Antibody Fv variants against IscX

The target is the Fe-S assembly protein IscX from Planctomycetota, possibly a single domain of it.

Target sequence: MTDTFHWLDVQRIAEELNDTHPDLDPLHVNFVDLKNMVMNLEGFEEQPGHPVNERILEAIQQHWIEERDG

The site is mostly helical, comprising F31 and a face running from E54 to D69, with acidic residues (E54, E58, E66, D69) alongside R55, Q62 and nonpolar A59 and I65. Loops contribute L8, L27 to N30, and N53.

Starting Fv: VH: QVQLQQWGAGLLKPSETLSLTCAVYGGSISGDKLSWIRQPPGKGLEWIGDIYPSGNTNYNPSLKSRVTMSVDTSKNQFSLKVSSVTAADTAVYFCARTNLDDPEDYVWGKGTTVTVSS VL: QSVLTQPPSASGTPGQRVSISCSGSSSNIGSFAVWWYQQLPGTAPKLLIFHNKYRPSGVPDRFSGSKSGTSASLAISGLRSEDEADYYCAADERDGVTWVFGTGTKVTVL

Computed backbone of the complex, before any changes:
């Protein structure tokens, strides 16, 4: 089984970001840095027809805030 | 404190183009998500679309073919056009602005009533 | 088109607890955080809950939100006459584009 995820898997992305960047405050990560951090996650693969946009980045950030809290 | 003022023609005939403008006071629209929402009389809220700081624009799929949103940063304003209106477009139209870094830092306009006659 | 379904109405007497459900699917509530708005008569909506359960500054703690699976709930404890309003849930849709409002619930204080 391939354990991969893409831009619309916002909860999974948030869990991975919280695990790999425990010292970062999600509210203080700009969208350019957020996009790059997600693209560097192990297991992340973009899907044709599902390009990233600010709506998706906003959703990822919101889920990361919730994941940080707990 | 950021405030919104909105205006536009309130009475239209079928097939005309609805045009609304929202001006932002007390802060720059740079860096904000800019949105339009409408509410038909006695009914619920319907998201029309939003524009992100990059200029990337998202529209409600059911309205997408008739809707255009735009930003004029030099005037600190953003606008909505809905083409080929019918009675179904009768609603109160709200503009809204949200700071993407702080969901509590938001404001909605007071609404503009638009009536499309038959 | 996605729909977030709410009961059309809910009611209670002062001091009681009222809960409003918001039913969606795996493509919206199951994938994304839920937001709640309060709309007093004749006014623009006001953000009541963000990210499933967090209250903006100034929102009383008698308002609480929760989410389980593809459903969310807003609870109003200690119901007061000023809580008489329409309430809407909202969430992103998995198409990466759409923001969806719930059908709305009118809360009446008896």
């Amino acid at each position: 089984m391939t354990d991969t995820f893409h831009w619309l898997d916002v909860q999974r992305i948030a869990e991975e970001l919280n695990d790999t960047h425990p010292d970062l405050d999600p509210l203080h990560v700009n969208f350019v840095d957020l996009k790059n951090m997600v693209m560097n996650l192990e297991g992340f693969e973009e899907q044709p027809g599902h390009p990233v946009n600010e709506r998706i980045l906003e959703a990822i950030q919101q889920h990361w805030i919730e994941e940080r809290d707990g | 404190q950021v405030q919104l003022q909105q205006w536009g023609a309130g009475l239209l005939k079928p097939s005309e183009t609805l045009s609304l403008t929202c001006a932002v006071y007390g802060g720059s629209i740079s860096g904000d998500k800019l949105s339009w929402i409408r509410q038909p009389p006695g009914k619920g809220l319907e998201w029309i679309g939003d524009i992100y700081p990059s200029g990337n624009t998202n529209y409600n799929p059911s309205l997408k073919s008739r809707v255009t949103m735009s930003v004029d940063t030099s005037k600190n304003q953003f606008s909505l056009k809905v083409s080929s209106v019918t009675a179904a477009d009768t609603a109160v139209y709200f503009c809204a602005r949200t700071n993407l870094d702080d969901p509590e830092d938001y404001v909605w306009g007071k609404g503009t009533t638009v009536t499309v006659s038959s | 088109q996605s729909v977030l379904t709410q009961p059309p109405s809910a009611s209670g007497t002062p001091g009681q607890r009222v809960s409003i459900s918001c039913s969606g699917s795996s493509s919206n509530i199951g994938s994304f955080a839920v937001w709640w708005y309060q709309q007093l008569p004749g006014t623009a909506p006001k953000l009541l809950i963000f990210h499933n359960k967090y209250r903006p500054s100034g929102v009383p703690d008698r308002f609480s939100g929760s989410k389980s699976g593809t459903s969310a709930s807003l609870a109003i404890s200690g119901l007061r006459s000023e809580d008489e309003a329409d309430y809407y849930c909202a969430a992103d849709e998995r198409d990466g584009v759409t923001w969806v409002f719930g059908t709305g619930t009118k809360v009446t204080v008896l």

Antibody residues are marked HC or LC for heavy or light chain and numbered sequentially along each; unmarked residues belong to the target. All structures here are models, and the binding effects estimated from them have not been tested by experiment.

Round 1 introduces LC H51F, which is predicted to improve binding. The CDR-L2 histidine lies against Q62 and I65; phenylalanine keeps these contacts and also reaches L27 and Q61. A nonpolar ring probably suits this partly hydrophobic patch better. Elsewhere, LC K53 gains a salt bridge with D69, while HC N56 loses its hydrogen bond to E54. This variant becomes the working design.

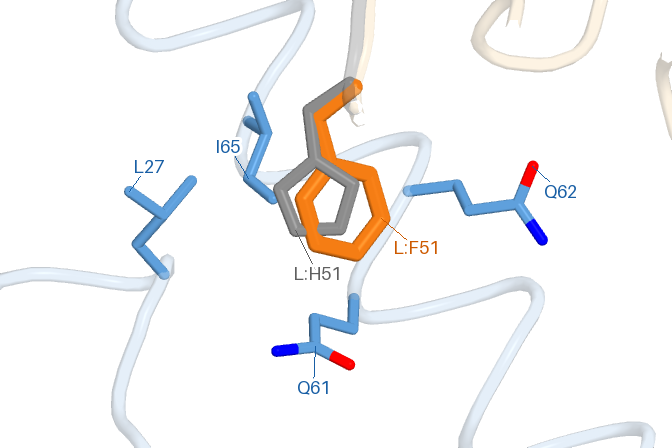
LC H51F beside target L27, Q61, Q62 and I65, with the old binder overlaid on the new pose, the old side chain gray, the new one orange and target residues blue. These views use one predicted model apiece and draw its polar contacts as dashes; only those that persist from model to model count as bonds in the text.

In round 2, with LC G96L, the modelled interface improves greatly. The CDR-L3 glycine's backbone hydrogen bond to R55 gives way to glancing leucine contacts with L8, R55, I56 and A59. These alone hardly explain so large a gain, though it may help that LC D92 no longer sits near the like-charged E58. The substitution is kept.

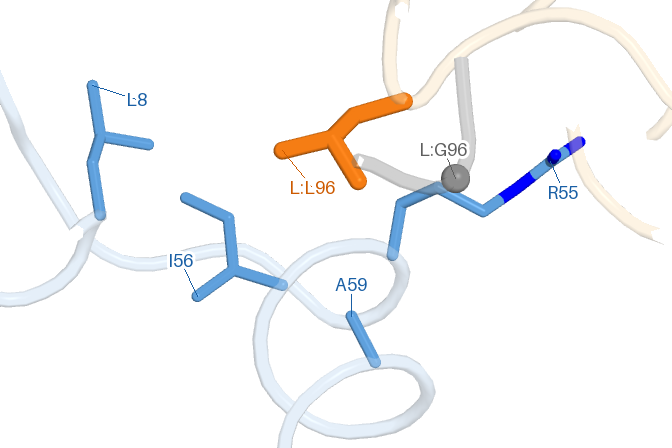
LC G96L with target L8, R55, I56 and A59.

Round 3 combines HC P53G/N58A/P103A, and the predicted effect is positive. The prolines, in CDR-H2 and CDR-H3, only brush E54 and L27 respectively, and their replacements make no steady contact. HC position 58 stays at the margin of R55. HC N56 regains its bond to E54, while LC D92 loses its salt bridge with R55. The loops may settle differently, but no single substitution can be credited. All three join the working design.

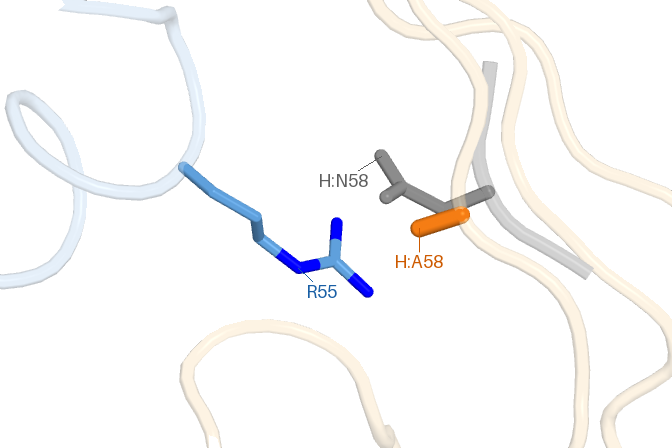
HC N58A with target R55.

LC D92T, in round 4, is predicted to impair binding. The CDR-L3 aspartate hydrogen-bonds to Q62, which threonine only grazes, suggesting that the carboxylate is the better partner for that amide. The aspartate stays.

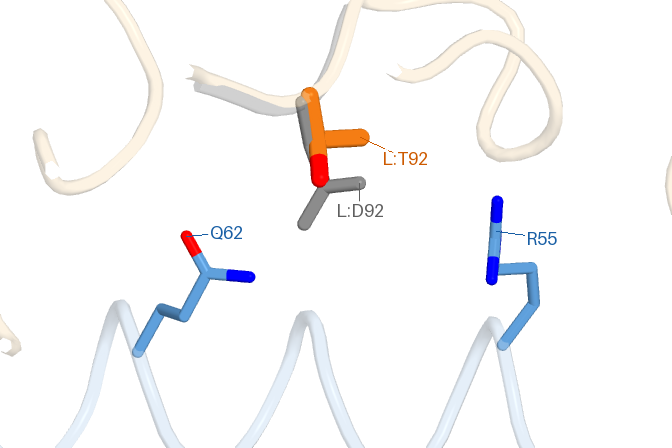
LC D92T with target R55 and Q62.

Round 5 tests HC Y52N/D102L with LC D92L, a combination predicted to be severely damaging. In the working design, HC Y52 rests against E54 and E58 and hydrogen-bonds to R55 and E58, HC D102 skims H28, and LC D92 bonds to Q62. The variant cannot be placed reliably on the target, so its contacts are unknown and the blame cannot be divided. It is dropped.

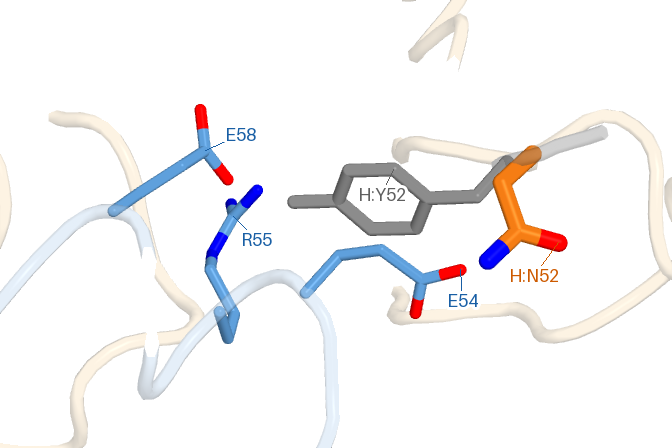
HC Y52N overlaid on the earlier design's pose, with target E54, R55 and E58.

For round 6, HC N56K/D101S with LC F50I, the predicted effect is strongly negative. HC K56 leans on N53 in place of the asparagine's hydrogen bond to E54. HC S101 still touches N30 and bonds to the F31 backbone, but lacks the aspartate's bond to N30. In the framework, LC I50 loses the phenylalanine's contact with L27. Any of these losses could contribute, and none of the substitutions is kept.

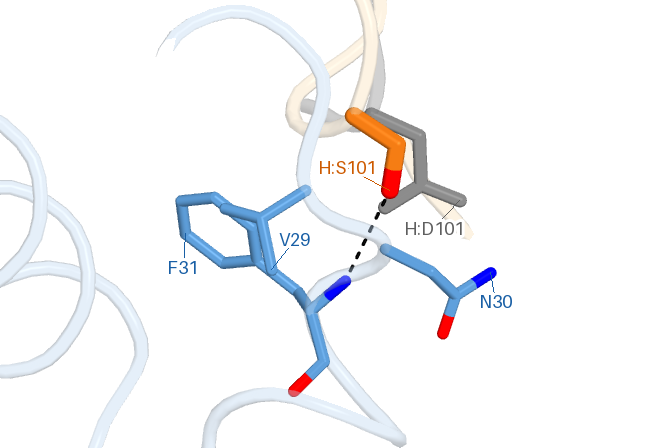
HC D101S with target V29, N30 and F31.

Round 7 brings LC S31F, which is predicted to be tolerated, with no clear gain. The backbone hydrogen bond from this CDR-L1 position to H63 persists, and the ring adds contact with V10 and H63. LC A33 loses its packing against Q62, perhaps offsetting that. The working design retains serine.

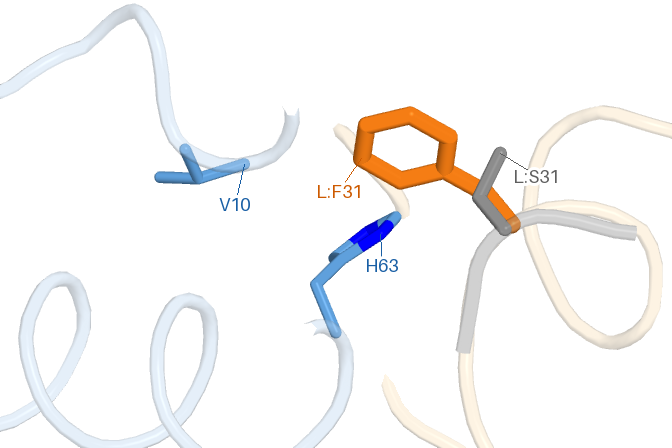
LC S31F with target V10 and H63.

With HC Y52R in round 8, the modelled interface deteriorates sharply. Arginine trades the tyrosine's hydrogen bonds for a salt bridge with E58, but brings positive charge close to R55, and HC K33 loses its own bridge to E58. The new pairing seems merely to displace an existing one. Tyrosine stays.

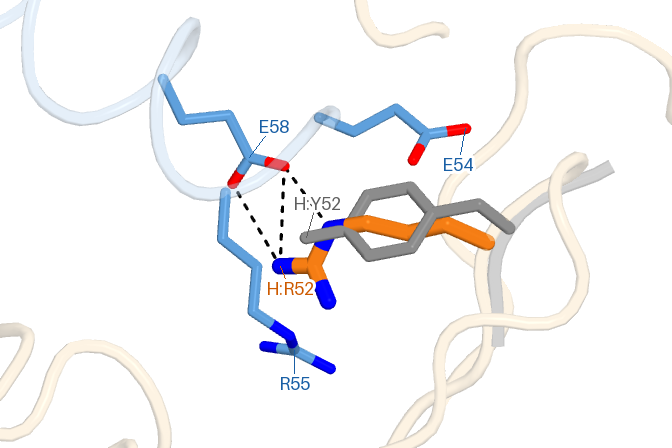
HC Y52R with target E54, R55 and E58.

Round 9 tries HC A58W, and the predicted effect is neutral. Alanine scarcely reaches R55, whereas tryptophan lies against both N53 and R55. The added contact brings no evident benefit, and alanine is retained.

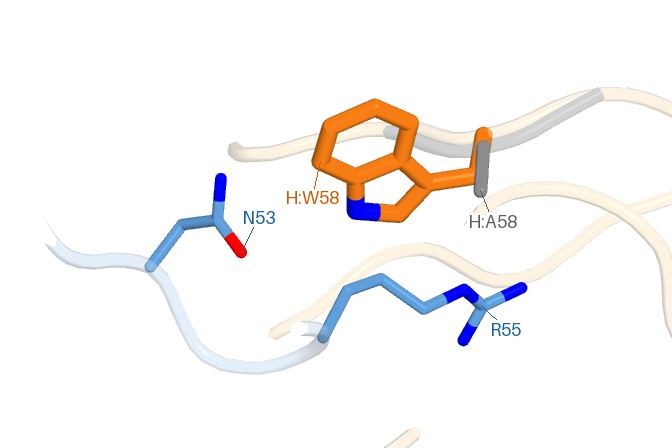
HC A58W with target N53 and R55.

HC Y52K, in round 10, is predicted to impair binding severely. No trustworthy pose emerges to compare with the tyrosine's contacts at E54, R55 and E58. Together with the arginine result, this suggests that a flexible cation cannot replace the ring and hydroxyl, despite the acidic neighbours. The working design is unchanged.

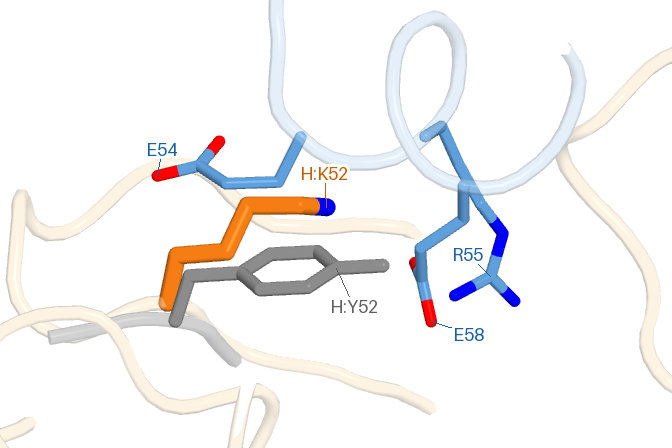
HC Y52K overlaid on the earlier design's pose, with target E54, R55 and E58.

Round 11 makes LC F51R, predicted to be highly damaging. Arginine still meets L27 and I65 and adds a hydrogen bond to Q61, but gives up the ring's contact with Q62, and HC D101 loses its bond to N30. Histidine and phenylalanine both cover Q62, so the patch appears to favor a ring, preferably nonpolar. Phenylalanine stays.

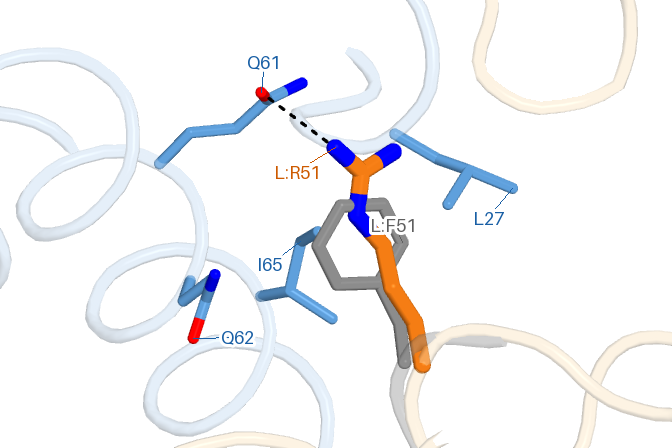
LC F51R with target L27, Q61, Q62 and I65.

In round 12, HC D101I has a negative predicted effect. Isoleucine preserves this CDR-H3 position's packing against N30 but cannot reproduce the aspartate's hydrogen bonds to N30 and the F31 backbone, a likely reason for the decline. LC F50 also loses contact with L27. The substitution is set aside.

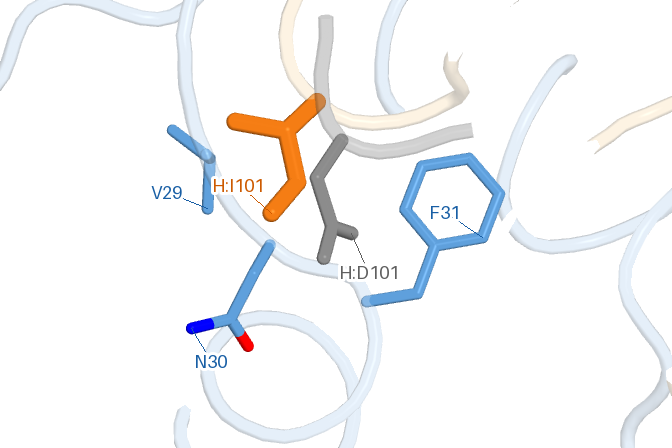
HC D101I with target V29, N30 and F31.

Round 13 tests HC A58Y, and the modelled interface is about as good as before. Tyrosine sits against R55 more fully than alanine does, but as with tryptophan, extra bulk seems to matter little here. Alanine remains.

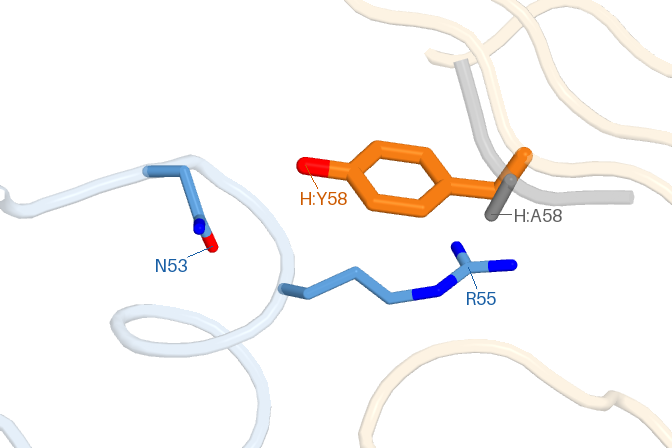
HC A58Y with target N53 and R55.

LC A33S, in round 14, is predicted to be tolerated. Serine fits against Q62 like the CDR-L1 alanine and keeps the backbone bond to it. A new hydrogen bond to E66 yields no clear advantage, so serine is not carried forward.

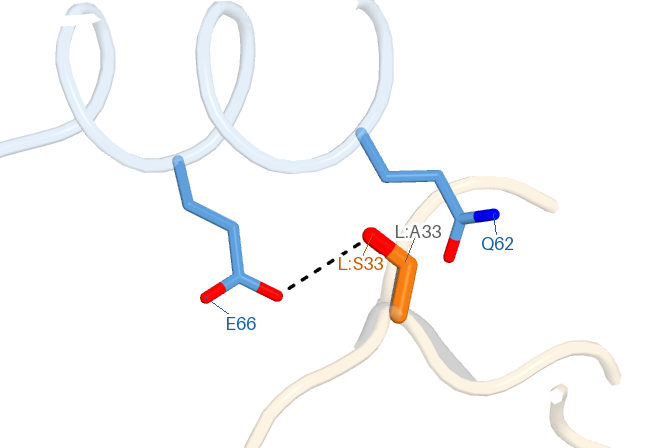
LC A33S with target Q62 and E66.

In round 15, LC A33Y makes the modelled interface deteriorate greatly. The backbone bond to Q62 survives, but side-chain contact shifts from Q62 to I65 and E66, with a hydrogen bond to the E66 backbone. E66 loses its hydrogen bond with LC N52 and its salt bridge with LC K67, and LC F51 comes away from Q62. Since alanine and serine both fit, the ring probably crowds its neighbours. It is not kept.

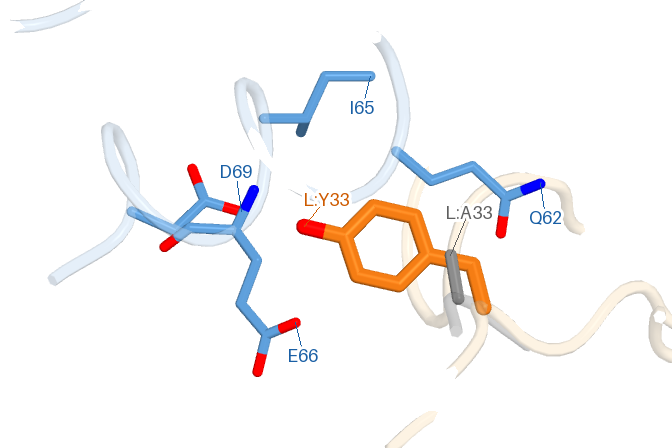
LC A33Y with target Q62, I65, E66 and D69.

The best of the series is the working design from round 3, carrying HC P53G/N58A/P103A and LC H51F/G96L. It has a confidently modelled interface and is predicted to bind far better than the start.

Final Fv: VH: QVQLQQWGAGLLKPSETLSLTCAVYGGSISGDKLSWIRQPPGKGLEWIGDIYGSGNTAYNPSLKSRVTMSVDTSKNQFSLKVSSVTAADTAVYFCARTNLDDAEDYVWGKGTTVTVSS VL: QSVLTQPPSASGTPGQRVSISCSGSSSNIGSFAVWWYQQLPGTAPKLLIFFNKYRPSGVPDRFSGSKSGTSASLAISGLRSEDEADYYCAADERDLVTWVFGTGTKVTVL

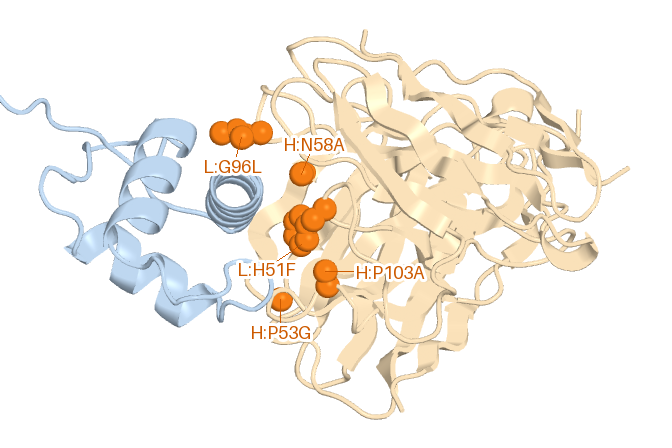
The whole final complex, with the target pale blue, the binder pale orange and side chains that differ from the start as orange spheres.

Against this target, the predictions favor tyrosine at HC 52 across E54, R55 and E58, supported by salt bridges from HC K33 to E58 and HC D50 to R55. They favor aspartate at HC 101 for hydrogen bonding to N30 and the F31 backbone, and at LC 92 for Q62. A nonpolar ring at LC 51 suits the L27, Q62 and I65 patch, and leucine is much preferred to glycine at LC 96. LC 33 does best small, leaving E66 to LC N52 and LC K67. Aromatics at HC 58 or LC 31 are accommodated without predicted benefit. The changes to avoid are positive charge at HC 52 or LC 51, bulk at LC 33, and loss of the hydrogen-bonding aspartates.